The target is a CdiI immunity protein domain-containing protein from Erwiniaceae.

Target sequence: MDRISISELDNFIGVYFGHDYVMVEPGHEIEPKIQAYIHDMPDANLHALLADIELFLDECDDTEPDFRAHYKGEFAPANWDTTAQAFLARVQERVSAALKNRER

Starting nanobody, numbered sequentially along the chain: EVQLVESGGGLVQPGGSLTLSCAASGSSVSTYAFAWYRQAPGKKRELVAGISPRGSTRYMDSVKGRFTISRDNAKNSVYLQMNSLRAEDTAVYYCAALNPVLTDGSRPKKYWGQGTLVTVSS

Modelled complex:
């Protein structure tokens, strides 16, 4: 494994939950933003997001503090009434379901 | 790279109407989110209206029912219809754009136009 990147996860969080989220999908609820991402993105991005989440979870020592440190100043799960684990699990579930539905 | 050019600003009396236009060039904008911001002298730039790539709209409270944002992707253009204008609507209006779809691995960035002045005065 010569290079490890989670740029799709970083961009997902930065665009849909970061400073300019009101332009992309307004509101302060997580589910509409996940659905907006799924609507906006081609399959390649959805696959990349799932791979990045798996890589993050495999590489972290402790999910909550590691996620919090990585996205410090950008996205704090507690401000969205969730944890990093619950958040990432929900994203995985919704994106995986969307990819399965597109295979038909 | 996207370039944004606003037009349609001018002097109008209270109660009047103006339509602002934002022409985008450099690439197709069908996946872009757009917004109109405004900045009055001595104030911070504030979001006036936004339109998502999916067509969902939002408005600041003071303009709801008076302003309408719309897009025409075939013309690479975004519009702000401003009705029932008031003196407090006087500002430089800026178009902003952001592409949430990342096809080249780059980070999304927000693009700005140079602004168009709207003056509401009798």
């Amino acid at each position: 494994m010569d290079r490890i990147s989670i740029s799709e996860l970083d961009n997902f969080i930065g665009v849909y939950f970061g400073h300019d989220y009101v332009m992309v999908e307004p509101g302060h609820e997580i589910e509409p933003k996940i659905q907006a991402y799924i609507h906006d993105m081609p399959d390649a991005n959805l696959h990349a997001l799932l791979a990045d989440i798996e890589l993050f979870l495999d590489e972290c020592d402790d999910t909550e503090p590691d996620f919090r440190a990585h996205y410090k100043g950008e996205f704090a799960p507690a401000n969205w009434d969730t944890t990093a684990q619950a958040f990432l699990a929900r994203v995985q579930e919704r994106v995986s379901a969307a990819l399965k539905n597109r295979e038909r | 790279e996207v370039q944004l050019v606003e037009s349609g600003g001018g002097l109008v009396q209270p109660g009047g109407s103006l339509t602002l236009s934002c022409a985008a060039s450099g690439s197709s904008v069908s996946t872009y989110a757009f917004a109109w911001y405004r900045q009055a002298p001595g104030k911070k730039r504030e979001l006036v209206a936004g339109i998502s790539p999916r067509g969902s709209t939002r408005y600041m409270d003071s303009v709801k029912g008076r302003f309408t944002i719309s897009r025409d992707n075939a013309k690479n253009s975004v519009y702000l219809q401003m009705n029932s204008l008031r003196a407090e609507d006087t500002a430089v209006y800026y178009c902003a754009a952001l592409n949430p779809v990342l096809t080249d691995g780059s980070r999304p960035k927000k693009y700005w136009g140079q602004g168009t002045l709207v003056t509401v005065s009798s």

All structures and binding outcomes here are computed predictions, and none has been measured.

## Design 1: A97M, V101Y, K110Y

With A97M, V101Y and K110Y in the starting nanobody's CDR3, computed binding goes down. The start remains the current lead. In it, V101 rests against target M41, K110 forms a salt bridge with target D20, and A97 grazes target M23. Added bulk or the missing charge could be responsible, but the mutant cannot be placed reliably enough to tell.

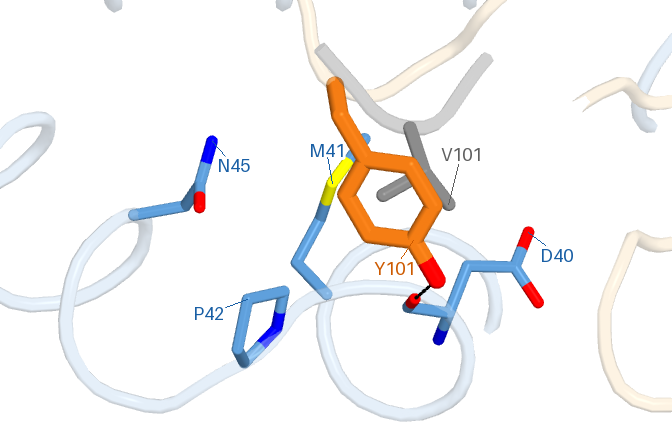
V101Y near target M41 and P42, with the old side chain gray, the new one orange and target residues blue. In every panel, a dashed line is a polar contact in that particular model; the text follows the consensus of the predictions, so the two can differ.

## Design 2: P108Y

Predicted affinity increases sharply with P108Y in CDR3, and this design becomes the current lead. The proline touches only target V15. Tyrosine keeps that contact, also covers G14 and makes a backbone hydrogen bond to N11, as does binder S106. A closer fit of the loop along this target helix probably explains the gain.

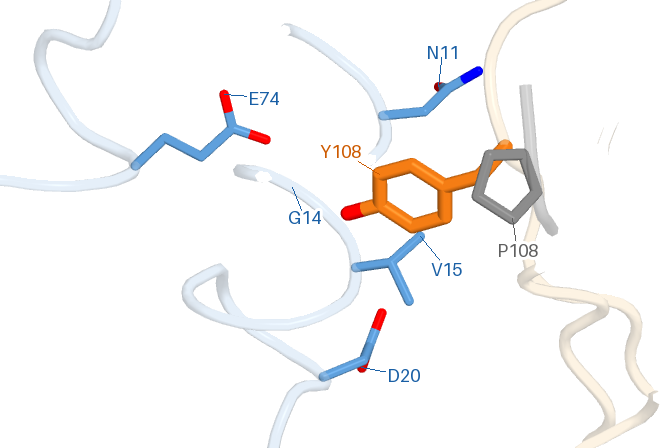
P108Y beside target N11, G14 and V15.

## Design 3: L102R, Y108R, K110R

L102R, Y108R and K110R give a far lower predicted affinity and are dropped. In the current lead, L102 makes a backbone hydrogen bond to target N45, Y108 lies over target G14 and V15, and K110 pairs with target D20. No dependable pose emerges for the mutant, though crowding long, charged side chains into CDR3 may disturb its fit.

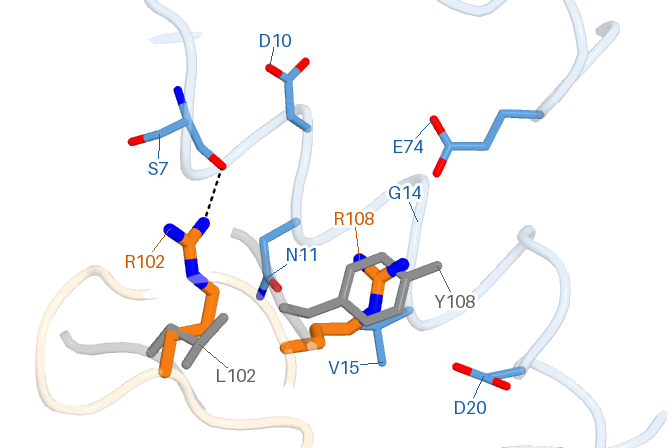
Y108R and L102R with target D10, N11, G14 and V15.

## Design 4: P53N, S106I

The pair P53N and S106I is expected to reduce affinity, so the current lead stays. In CDR2, N53 hydrogen-bonds to target D40, which the proline only brushes. In CDR3, I106 keeps the serine's backbone bond to target N11. Binder A33 loses target V24 while binder L102 picks up N11, and these contacts do not clearly explain the decline.

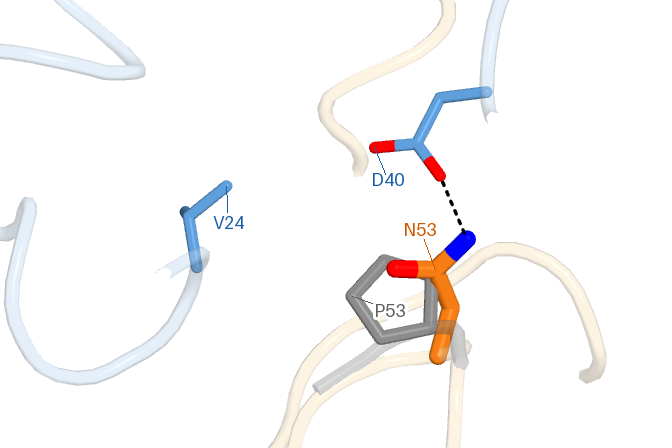
P53N beside target V24 and D40.

## Design 5: A33D

A33D in CDR1 sends computed binding down steeply and is discarded. The alanine sits against target M23 and V24, both hydrophobic. The mutant's placement is uncertain, but the likely cost is burying a carboxylate where nothing replaces its bonds to water.

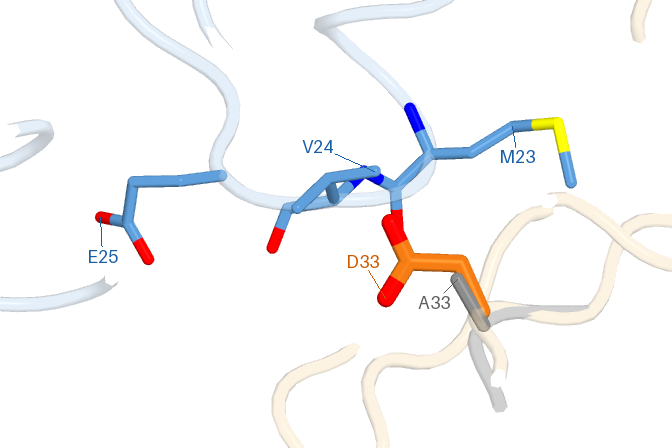
A33D laid onto the earlier design's pose, near target M23, V24 and E25.

## Design 6: P100A, Y108F

Predicted affinity is much lower with P100A and Y108F, and neither is kept. In the current lead, P100 contacts target V15 and Y16, next to the patch that Y108 covers. Alanine may loosen CDR3, and phenylalanine lacks the tyrosine hydroxyl. The model yields no trustworthy complex, and the two effects cannot be separated.

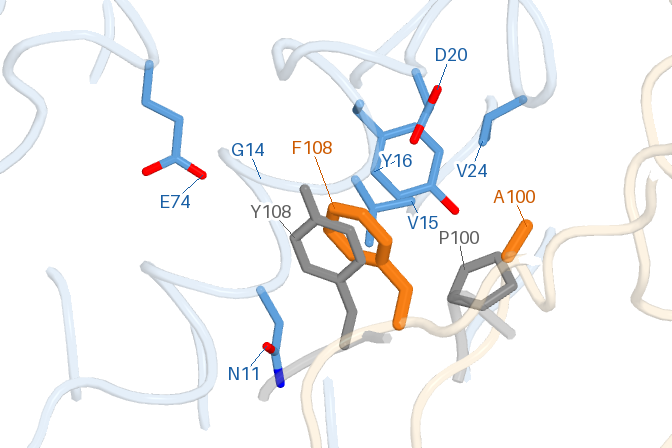
Y108F and P100A with target N11, G14, V15 and Y16.

## Design 7: A33I

A33I leaves predicted affinity about the same, and the current lead keeps alanine. Isoleucine touches the same target residues, M23 and V24. Binder L47 and L98 gain contact with M23, while binder R54 gives up its salt bridge to target E25. Set beside A33D, this suggests that the site tolerates nonpolar bulk much better than negative charge.

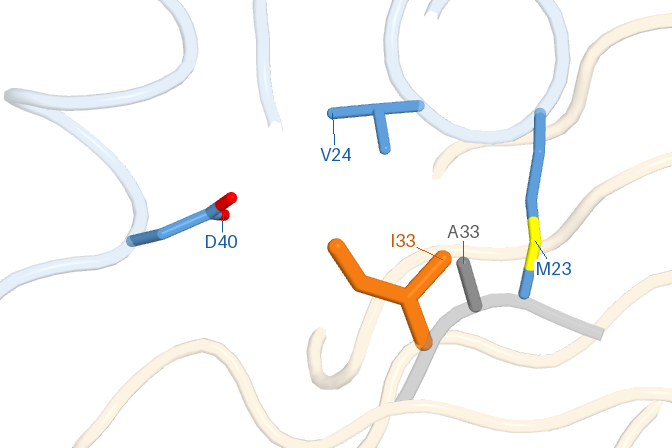
A33I beside target M23 and V24.

## Design 8: S52R, P100V

With S52R in CDR2 and P100V in CDR3, computed binding goes up, and both join the current lead. S52 hardly reaches the target, whereas R52 extends along target V24 and A36 and forms salt bridges with E25 and D40. Binder R58 also pairs with E25, and framework residues Y37 and L47 close on target M23. V100 keeps the proline's contacts with target V15 and Y16. Charge pairing is a plausible source of the gain, although neither mutation is tested alone.

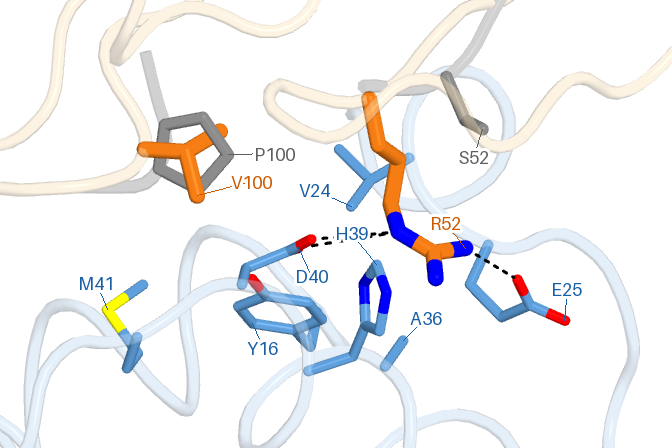
S52R and P100V with target Y16, V24, E25, A36 and D40.

## Design 9: F34V, V101I, K110L

Together, F34V, V101I and K110L are expected to enhance affinity, and all three carry forward. Binder position 34 still only skims target M23. I101 offers a larger hydrophobic side chain to target M41 and P42, while L110 stays on M23 and gives up the salt bridge to target D20. That bridge appears dispensable here. Binder R52 also gains a hydrogen bond to the target V24 backbone, but no single mutation can take the credit.

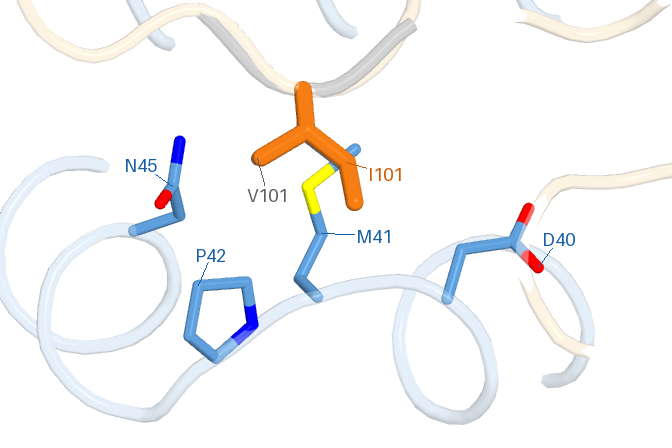
V101I beside target M41 and P42.

## Design 10: R58N, Y108P

Computed binding holds roughly level with R58N and Y108P, so the current lead stands. N58 loses the salt bridge to target E25 and hydrogen-bonds to the backbone of M23 instead of V24. P108 still touches target N11 and V15, but loses G14 and the hydrogen bonds to N11 and E74. The result is surprising after design 2. New contacts from binder R107 to target D10 and N11 may compensate.

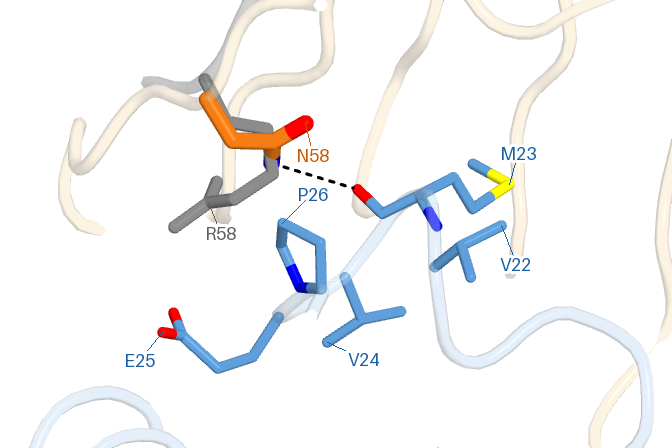
R58N near target M23, V24, E25 and P26.

## Design 11: V34F, R52S, V100P

Restoring three starting residues through V34F, R52S and V100P makes predicted affinity decrease sharply, and the reversions are dropped. S52 contacts target M23 and V24 but cannot replace the arginine's salt bridges to E25 and D40. P100 settles against target V24, and position 34 remains marginal. The result fits an important role for R52 without isolating it.

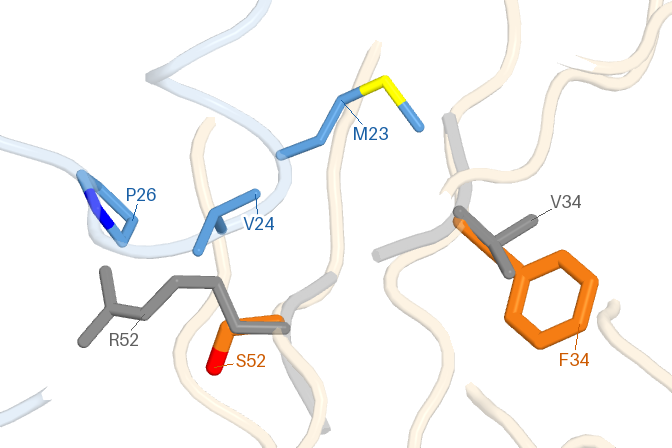
R52S and V34F near target M23, V24 and P26, with the old binder laid onto the new pose.

## Design 12: R52Q, R58I

R52Q with R58I has a lower predicted affinity, so both arginines stay. Q52 hydrogen-bonds to the target backbone at M23 and V24, and I58 lies against target M23 and P26. Neither carries a charge to pair with target E25 or D40, and their neutral contacts apparently fall short of replacing it.

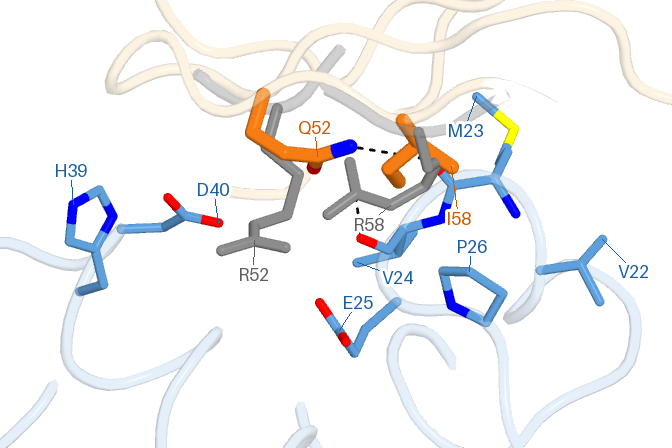
R52Q and R58I with target M23, V24, E25, P26 and D40.

## Design 13: V34N, G105L, Y108L

Computed binding goes far down with V34N, G105L and Y108L, and the design is set aside. Unlike glycine, L105 reaches target D10, N11 and G14, but L108 retains only V15 from the tyrosine's footprint. Backbone bonds from binder L102 to target N45 and from binder S106 to target N11 disappear, suggesting that CDR3 shifts. N34 stays peripheral, so any cost there may lie within the nanobody's fold.

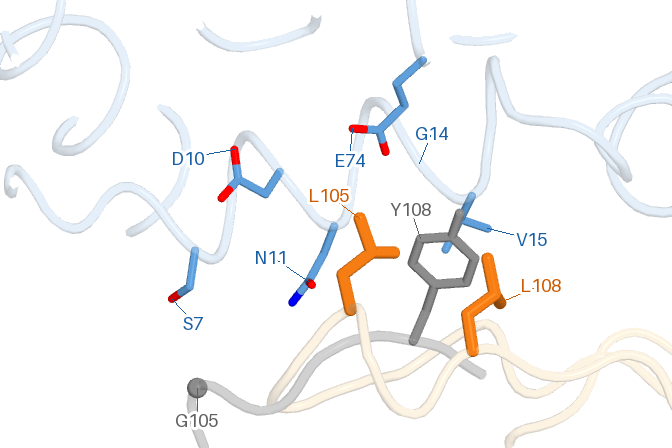
Y108L and G105L with target D10, N11, G14 and V15.

## Design 14: S106Q, L110M

S106Q and L110M make little difference to predicted affinity and are not adopted. Q106 preserves the backbone hydrogen bond to target N11, which seems not to need serine. M110 touches target M23 as leucine does and also reaches D20, with no evident benefit.

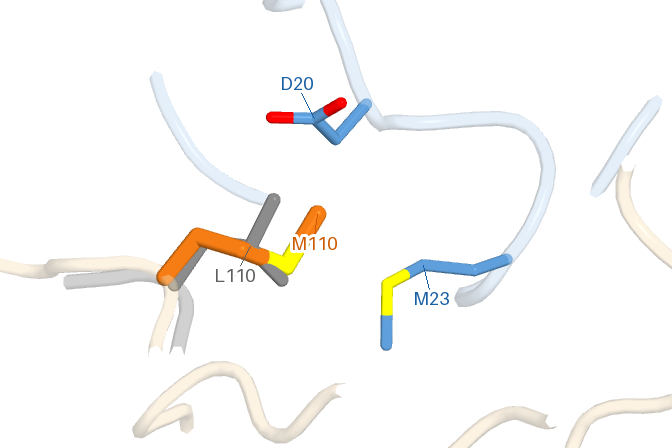
L110M beside target D20 and M23.

## Design 15: V34W, Y108G

The combination of V34W and Y108G is expected to reduce affinity greatly, leaving the current lead in place. Glycine has no side chain to cover target G14 and V15 or bond to E74, and it only grazes N11. It may also make CDR3 more flexible. W34 gains nothing at the interface, and its bulk could strain the nanobody.

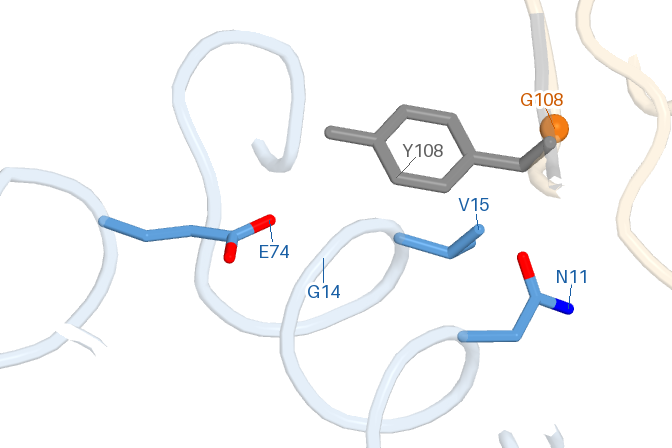
Y108G near target N11, G14, V15 and E74.

## Design 16: R52Y, A96L, Y108F

With R52Y, A96L and Y108F, predicted affinity is far lower, and none is retained. Y52 still touches target V24 and D40 but forms no salt bridges. F108 preserves the ring's packing without the hydrogen bond to target E74. L96 scarcely meets the target, and binder L110 loses target M23. The missing polar interactions probably matter, though crowding at position 96 may contribute.

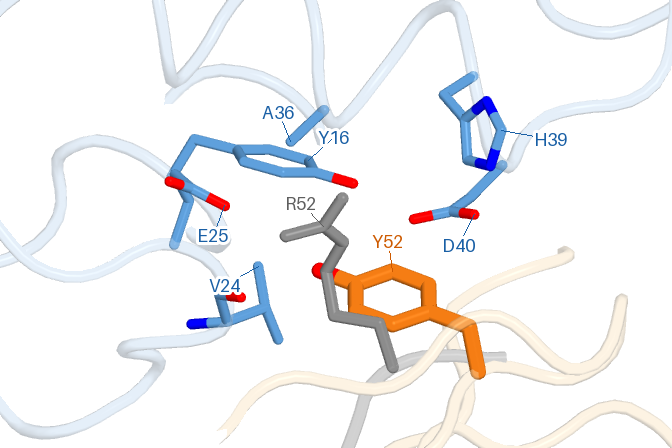
R52Y with target V24, E25, A36 and D40.

## Design 17: R52I, Y108T

Predicted affinity decreases with R52I and Y108T, and the current lead is unchanged. I52 keeps only its packing against target V24. T108 maintains contact with target N11, G14 and V15 but misses E74. Binder R54 takes over the salt bridges to target E25 and D40, which may cushion the loss of R52.

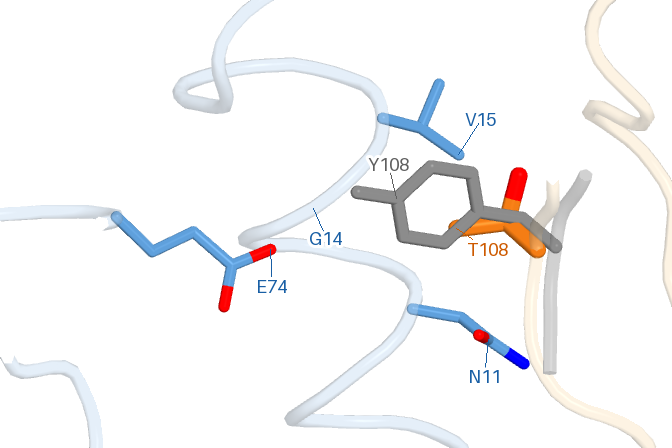
Y108T beside target N11, G14, V15 and E74.

## Design 18: R54K, L102Y, Y108N

R54K, L102Y and Y108N bring computed binding down and are not carried forward. K54 touches target H39 but no longer D40. Y102 finds no stable contact, whereas leucine engages target N11 and N45. N108 keeps target G14 and the bond to E74 but loses N11 and V15. Reduced packing across these sites is a likely cause.

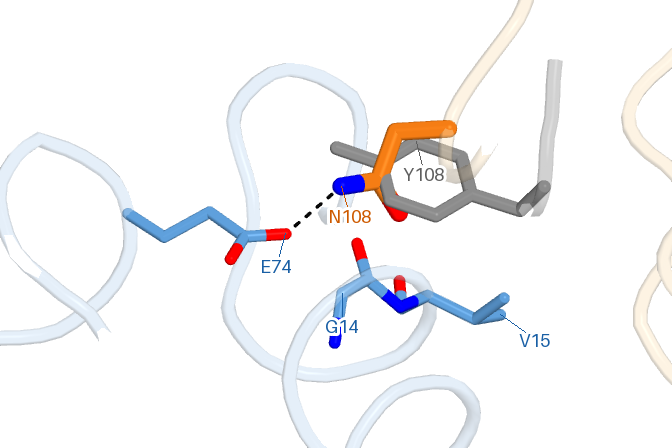
Y108N near target G14, V15 and E74, with the old binder laid onto the new pose.

## Final design

Design 9 is the best overall, with a predicted affinity far higher than the start and a confidently modelled interface. It carries F34V, S52R, P100V, V101I, P108Y and K110L.

Final sequence: EVQLVESGGGLVQPGGSLTLSCAASGSSVSTYAVAWYRQAPGKKRELVAGIRPRGSTRYMDSVKGRFTISRDNAKNSVYLQMNSLRAEDTAVYYCAALNVILTDGSRYKLYWGQGTLVTVSS

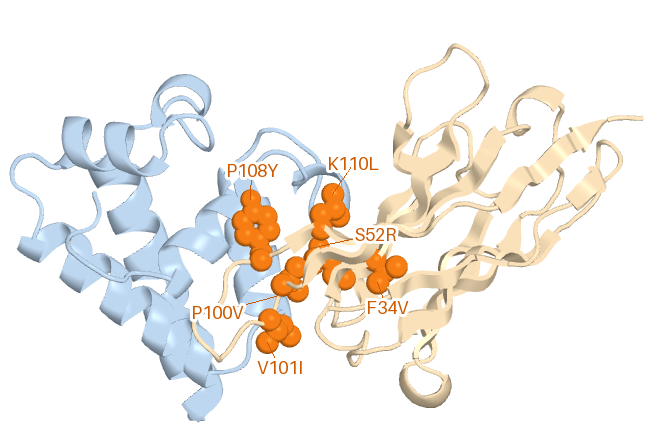
The whole final complex, with the target pale blue, the binder pale orange and side chains that differ from the start as orange spheres.

## What this target wants from a binder

The predictions favor positive charge in CDR2 facing target E25 and D40. Binder R52 supplies it while also lying along target V24, supported by R58 and R54. Every design that replaces R52 has lower predicted affinity, though each includes other mutations. R58 looks more replaceable.

Along target N11, G14 and V15, they favor tyrosine at binder position 108, with a ring to cover the helix and a hydroxyl to reach target E74. P108Y is the only mutation that raises computed binding when tested alone, although proline holds level in a later design alongside R58N. Binder L102 and S106 add backbone hydrogen bonds to target N45 and N11.

Around target M23, they favor a largely nonpolar cradle of binder A35, Y37, L47, L98 and L110, with no need for a salt bridge to target D20. A branched hydrophobic residue at binder position 101 suits target M41 and P42.

The predictions argue against aspartate at binder position 33. Less directly, through combined mutations, they also argue against neutral residues at 52, glycine or leucine at 108, and a cluster of added arginines in CDR3.